Engineer: The target is an SH3 domain-containing protein from Mammaliicoccus: MWFIRPTFNNNSTSGWQQNQYGTWYKTESARFTSSTTIIKRYDGPFRSMPQAGSITSGQSVRYDEVCLQDGHVWIGYTDSKGKRTYIPIRTWNGVNPPNHGVGSLWGTIS

The starting minibinder is: MSDEELLRALEESYRNQLRLFRKFLRAGRANAGRMSPRQRRLHRAQYFGFKYQLRNYRRQIREARRRLAAQ

The two are predicted to dock like this:
């Protein structure tokens, strides 16, 4: 609930929307395969959120959400326990979309 | 994007994030007595997320200003 896209957020840019926590998000369905070990987070795309384990090199997840927050691009998905889980997959320069800058991907997207 | 354009974009993004942080703090105060323990933990985590992001903006803007001043 705290991380549901708020209906009152009208800041939409090239398919991106922004919620009350400053998170830019949009729907995207794809598979991410990690090339390194990355700590996953529950409930929101912040490194201050509770750890949800890690994804290790060669492991894949299917995701349905992309976020810009906390200096990163994050993917989001629902895990096997029904919990929203977020993985940072590259850096984000903090500039609002669509002209935002991103770093190298820590894996592949297929 | 030029260094000048990047600085302007960072400043705009920072002002927007600061506005949202102020709203977040107001909402937190208004709801303080009505949060469950889980909601309080999530609110605290989001609070630190805001703090870290705003600190990063200030650092990036300072660095961009230094690069422009060195030209």
């Amino acid at each position: 609930m705290w991380f549901i896209r708020p209906t009152f957020n009208n800041n939409s840019t090239s398919g991106w929307q922004q919620n009350q926590y400053g998170t830019w998000y949009k729907t995207e369905s794809a598979r991410f395969t990690s090339s390194t070990t990355i700590i996953k987070r529950y409930d929101g795309p912040f490194r201050s959120m509770p750890q949800a384990g890690s994804i290790t090199s060669g492991q894949s997840v299917r995701y349905d959400e992309v976020c810009l927050q906390d200096g990163h691009v994050w993917i989001g998905y629902t895990d096997s326990k029904g919990k929203r889980t977020y993985i940072p997959i590259r850096t984000w320069n903090g500039v609002n979309p669509p002209n935002h800058g991103v770093g190298s991907l820590w894996g592949t997207i297929s | 994007m030029s260094d000048e354009e990047l600085l302007r974009a960072l400043e705009e993004s920072y002002r927007n994030q600061l506005r949202l942080f102020r709203k977040f703090l107001r909402a937190g105060r208004a709801n303080a007595g009505r949060m469950s323990p889980r909601q309080r933990r999530l609110h605290r985590a989001q609070y630190f997320g805001f703090k870290y992001q705003l600190r990063n903006y200030r650092r990036q803007i300072r660095e961009a200003r230094r690069r422009l001043a060195a030209q």

Analyst: All structures and binding effects discussed here are computed, not measured.

Engineer: Consider Q46E/G49S in the binder. Does it raise, lower or preserve predicted binding?

Analyst: It lowers it sharply. In the parent, Gln46 on helix 2 rests against the target's Tyr21 and Met49, while Gly49 grazes the target's Phe46 and Ser48. The mutant has no reliable placement on the target. Added charge, added bulk or both could be responsible, and the parent stays.

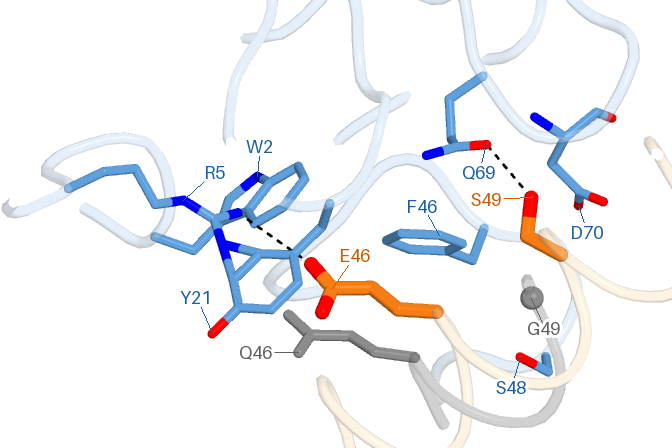
Q46E/G49S near the target's Tyr21, Phe46 and Ser48, with old side chains gray, new ones orange and target residues blue. The close-ups each come from a single predicted structure, whose polar contacts are dashed; a bond that most other predictions lack is treated as absent in the text.

Engineer: Where does M1P/Y57R land relative to the parent?

Analyst: Above it in predicted binding, so it becomes the parent. Pro1 gives up a faint touch on the target's Asn99. Arg57, on helix 2, lies against the target's Gly94 and hydrogen-bonds to its backbone, just as tyrosine does. With no new contact, the gain is unexplained, and neither mutation can take sole credit.

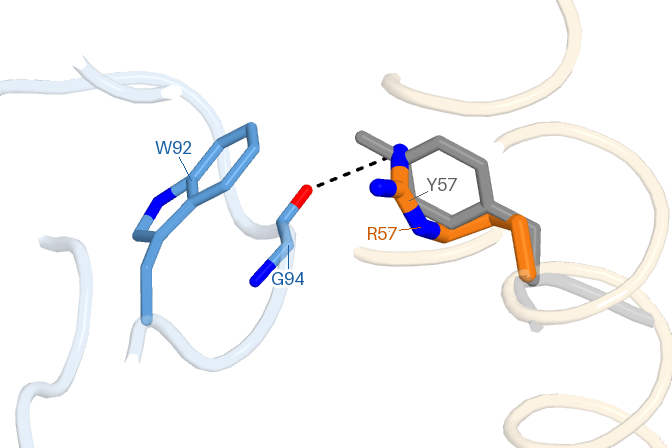
Y57R beside the target's Trp92 and Gly94.

Engineer: Would N56Q count as an affinity-maturing mutation?

Analyst: No, it erodes predicted affinity, and the parent stands. Neither amide at this helix 2 position keeps hold of the target. The binder's Tyr52 and Gln53 even gain contacts with the target's Asp70, so the contacts don't account for the loss.

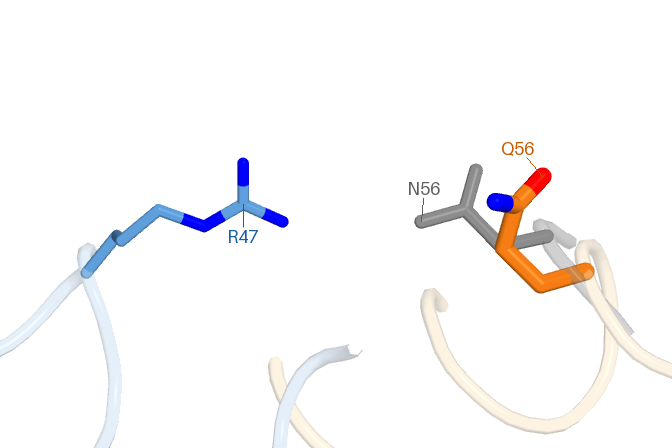
N56Q with the target's Arg47.

Engineer: Should P1M/L20Q be considered a gain-of-binding mutant?

Analyst: Yes, it is predicted to gain binding, and both mutations carry forward. The restored Met1 brushes the target's Asn99. On helix 1, Gln20 keeps leucine's contact with the target's Gln18 and also reaches Gly22. Elsewhere, the binder's Gly49 gains a backbone hydrogen bond to the target's Ser48. Glutamine may suit this polar patch better, though it isn't tested alone.

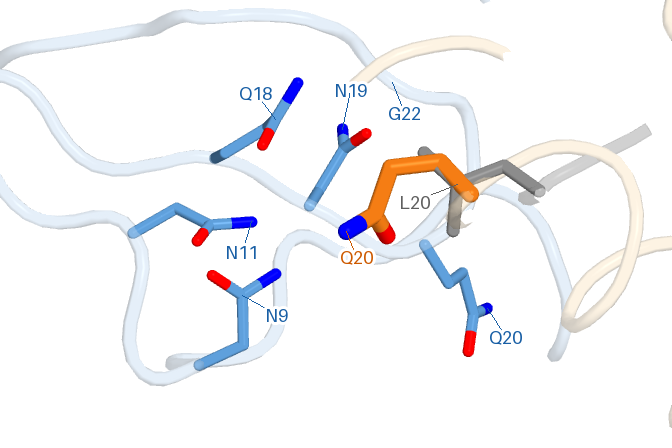
L20Q near the target's Gln18, Asn19 and Gly22.

Engineer: If Q20E/F50W were the only difference from the parent, would binding remain the same?

Analyst: No, it is expected to fall steeply, so the parent remains. Glu20 still meets the target's Gly22 but lets go of Gln18. On helix 2, Trp50 keeps phenylalanine's contact with the target's Tyr21 and extends to Gly22, while the binder's Gln17 loses its hydrogen bond to that glycine. The new charge or the larger ring may disturb this patch.

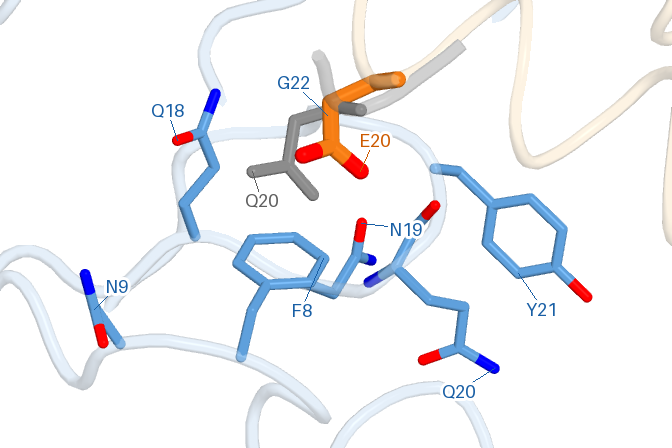
Q20E near the target's Gln18, Tyr21 and Gly22.

Engineer: Take R38S. Does predicted binding rise, fall or hold?

Analyst: It roughly holds, and the parent is kept. Arg38, on helix 2, forms a salt bridge with the target's Asp43 but also sits near the target's positively charged Lys83. Serine engages neither, so losing an attraction and a repulsion together may cancel out.

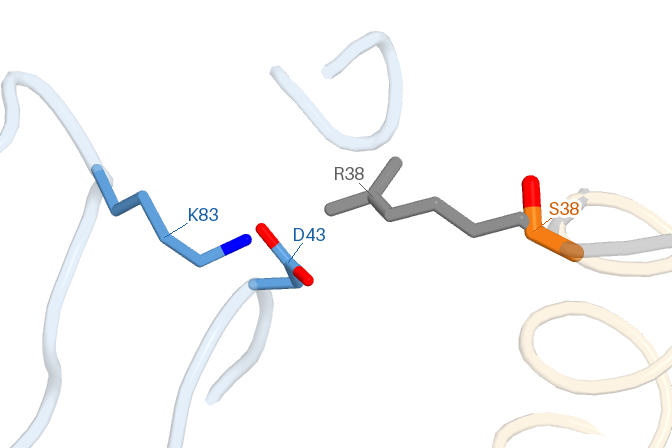
R38S with the target's Asp43 and Lys83.

Engineer: How does N31L/Q39W compare with the parent?

Analyst: It lands far below in predicted binding and is dropped. Neither position 31 on helix 1 nor position 39 on helix 2 has a lasting target contact, before or after. Hydrophobic groups in place of these amides might unsettle the binder itself, but the contacts offer no explanation.

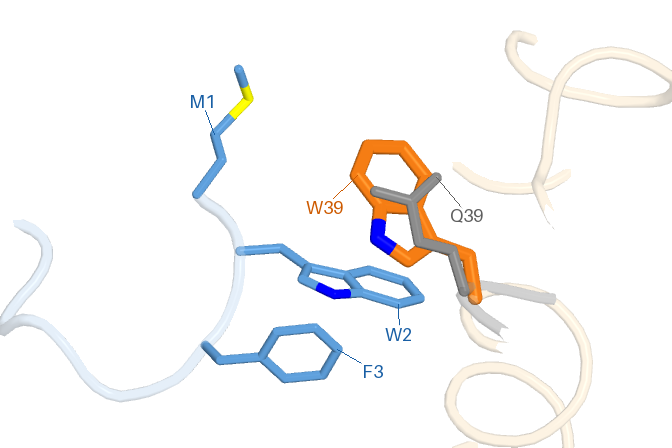
Q39W with the target's Met1, Trp2 and Phe3.

Engineer: Would G49A mature affinity?

Analyst: No, predicted affinity drops heavily, so glycine stays. Alanine touches the target's Phe46, but the backbone hydrogen bond to Ser48 disappears. The binder's Leu42 and Gln46 also lose the target's Pro50 and Met49, respectively. Helix 2 seems to pass too close for even a methyl group, which would also fit the earlier serine mutant.

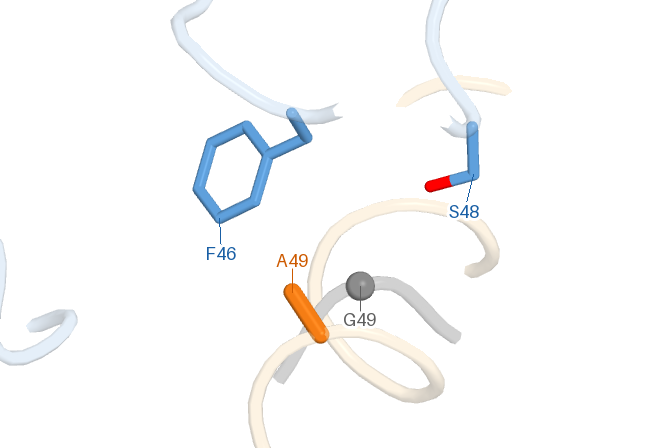
G49A beside the target's Phe46 and Ser48.

Engineer: Is L10Y a gain-of-binding mutation?

Analyst: No, it loses a great deal of predicted binding and isn't kept. Leu10, on helix 1, only skims the target's loop from Asn93 to Val95. Tyrosine settles against Val95, but hydrogen bonds from the binder's Ser13 to the target's Asn96 and from the binder's Gly49 to the target's Ser48 vanish. The bulky ring may nudge the binder out of position.

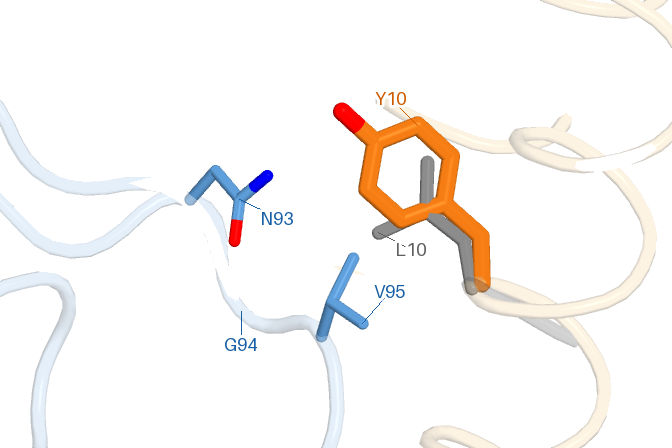
L10Y near the target's Asn93, Gly94 and Val95.

Engineer: With Q46A as the only difference, would binding stay the same?

Analyst: No, it is predicted to increase, making this the new parent. Ala46 keeps glutamine's contact with the target's Tyr21 but gives up Met49, and the binder shifts. Its Arg38, Arg41 and Leu42 now pack against the target's Asp43, Pro50 and Tyr21, respectively. Helix 1 loses some hydrogen bonds, but the smaller side chain probably lets helix 2 seat better.

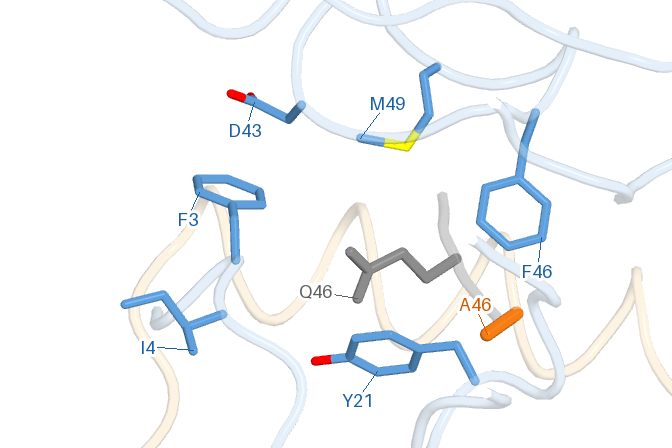
Q46A near the target's Tyr21, Phe46 and Met49.

Engineer: Consider S13Q/R57Y. Is predicted binding raised, lowered or preserved?

Analyst: Lowered, so the parent stands. The binder's Ser13 and Arg57 both meet the target's Gly94, by a backbone hydrogen bond and by packing, respectively. In the mutant's shifted pose, both replacements bond to the target's Asn96 instead, and Gln13 also reaches Pro97. The binder's Asn16 and Gln60 lose their bonds to the target's Gln18 and Asn93, apparently a poor trade.

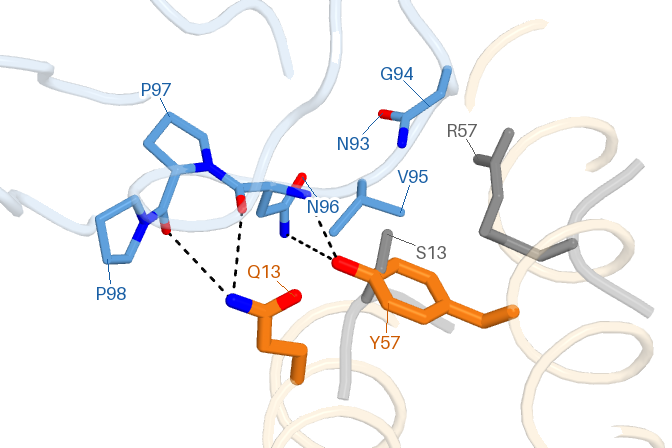
S13Q/R57Y along the target's loop from Asn93 to Pro98.

Engineer: Where does Q17R/F50I fall against the parent?

Analyst: Far below it in predicted binding, and it is set aside. Gln17, on helix 1, has no stable contact in this parent, and arginine merely grazes the target's Gln18 and Gly22. Phe50 lies against the target's Tyr21 and Gly22, whereas isoleucine hardly reaches Tyr21. Losing the flat ring is a plausible cause, though the arginine may contribute.

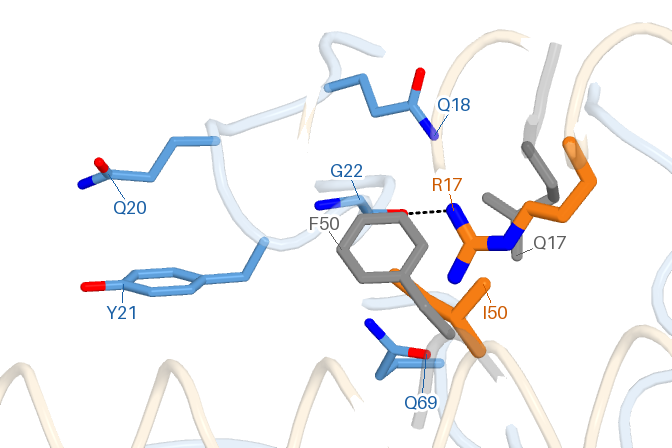
Q17R/F50I near the target's Gln18, Tyr21 and Gly22.

Engineer: Would S13M/F24I be affinity-maturing?

Analyst: No, it severely erodes predicted affinity and isn't adopted. Methionine's side chain cannot replace serine's hydrogen bond to the target's Gly94. Ile24, on helix 1, still contacts the target's Tyr21 as phenylalanine does. The binder shifts, and its Ala9 and Asn16 lose the target's Val95 and Gln18. Either mutation could drive that.

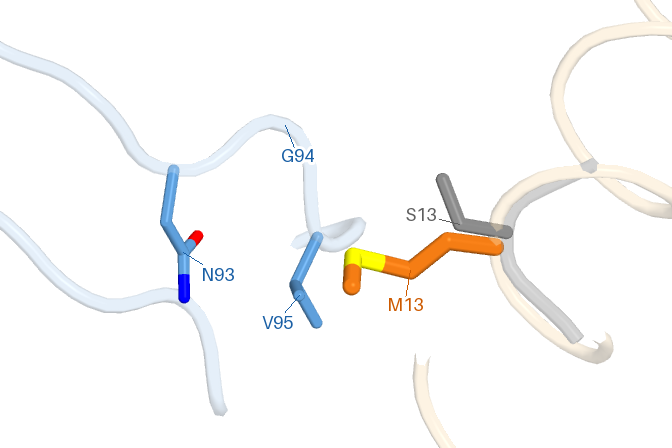
S13M near the target's Asn93, Gly94 and Val95, with the old binder laid onto the new pose.

Engineer: Should L10M/N16H be considered a gain-of-binding mutant?

Analyst: No, it is modelled to lose binding, so the parent remains. Like leucine, Met10 only brushes the target's Val95, and His16 on helix 1 keeps asparagine's hydrogen bond to the target's Gln18. However, the binder's Ala9 leaves Val95, and its Ser13 switches from the target's Gly94 to Asn96. Keeping one bond may not be enough when its neighbours rearrange.

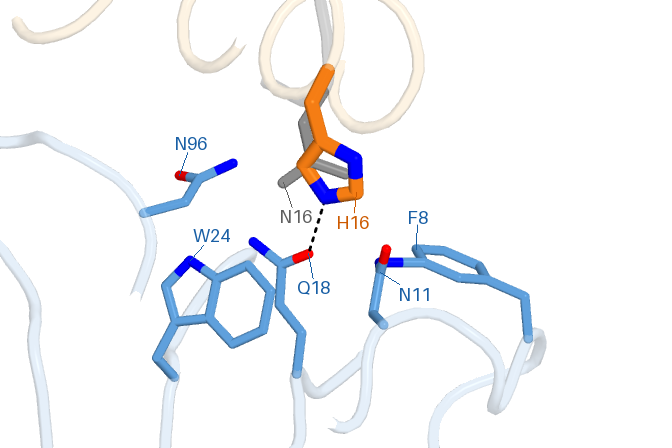
N16H near the target's Asn11, Gln18 and Trp24.

Engineer: If only L10A/S13A differed from the parent, would binding be unchanged?

Analyst: No, it is expected to decrease greatly, and the mutant is discarded. Neither alanine holds on to the target, so leucine's light contact and serine's bond to the target's Gly94 both go. The pose moves, and the binder's Ala9 and Asn16 again lose their partners. The serine hydroxyl may help position helix 1, but this pair doesn't isolate it.

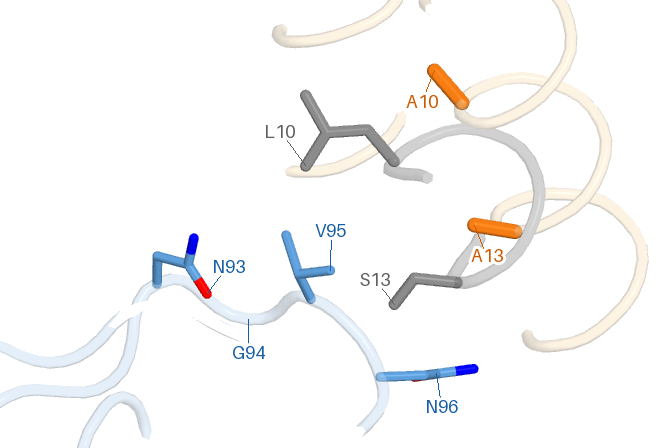
L10A/S13A beside the target's loop from Asn93 to Asn96.

Engineer: Take N16M/R57Q. Does it raise, lower or preserve predicted binding?

Analyst: It lowers it, and the parent stays. Met16 trades the hydrogen bond to the target's Gln18 for packing against Asn11 and Trp24. Gln57 bonds to the backbone of the target's Gly94, where arginine packs, while the binder's Ser13 loses its own bond there. The new contacts seem not to repay the lost ones.

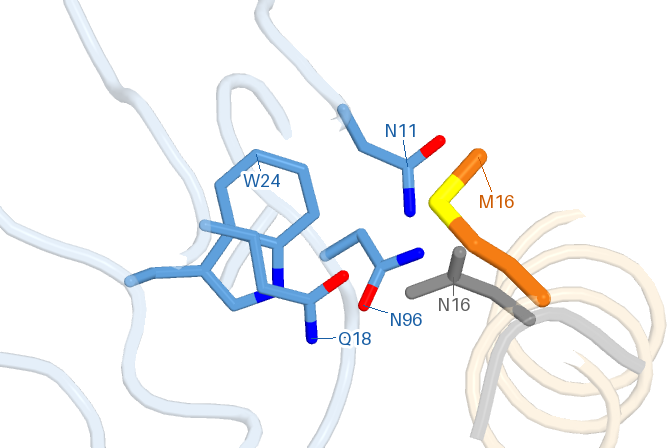
N16M near the target's Asn11, Gln18 and Trp24.

Engineer: Which design is best overall?

Analyst: The one carrying L20Q/Q46A/Y57R, predicted to bind far better than the start, with a confidently modelled interface: MSDEELLRALEESYRNQLRQFRKFLRAGRANAGRMSPRQRRLHRAAYFGFKYQLRNRRRQIREARRRLAAQ

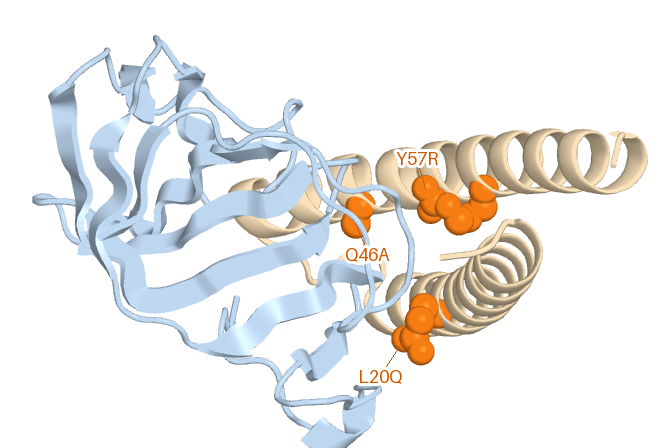
The final complex, with the target pale blue, the binder pale orange and side chains that differ from the start as orange spheres.

Engineer: What does this target want from a binder?

Analyst: The predictions favor hydrophobic packing around the target's Tyr21, supplied by the binder's Phe24, Leu42, Ala46 and Phe50. The clearest evidence is for small residues on helix 2: alanine at 46 and glycine at 49.

At the target's Gln18, they favor neutral amides, the binder's Asn16 and Gln20. Along the target's loop from Asn93 to Val95, they favor Ala9 and Arg57 for packing, and Ser13 and Gln60 for hydrogen bonds to the backbone. Most of these preferences rest on paired mutations or contacts alone, so they are less certain. The binder's Arg38 salt bridge appears dispensable.

The predictions argue against any side chain at binder position 49 and against tyrosine at 10. More tentatively, they disfavor glutamate at 20 or 46, and replacing Ser13, Asn16 or Phe50. Even positions with no target contact can be costly to change, and a new contact is no guarantee of better predicted binding.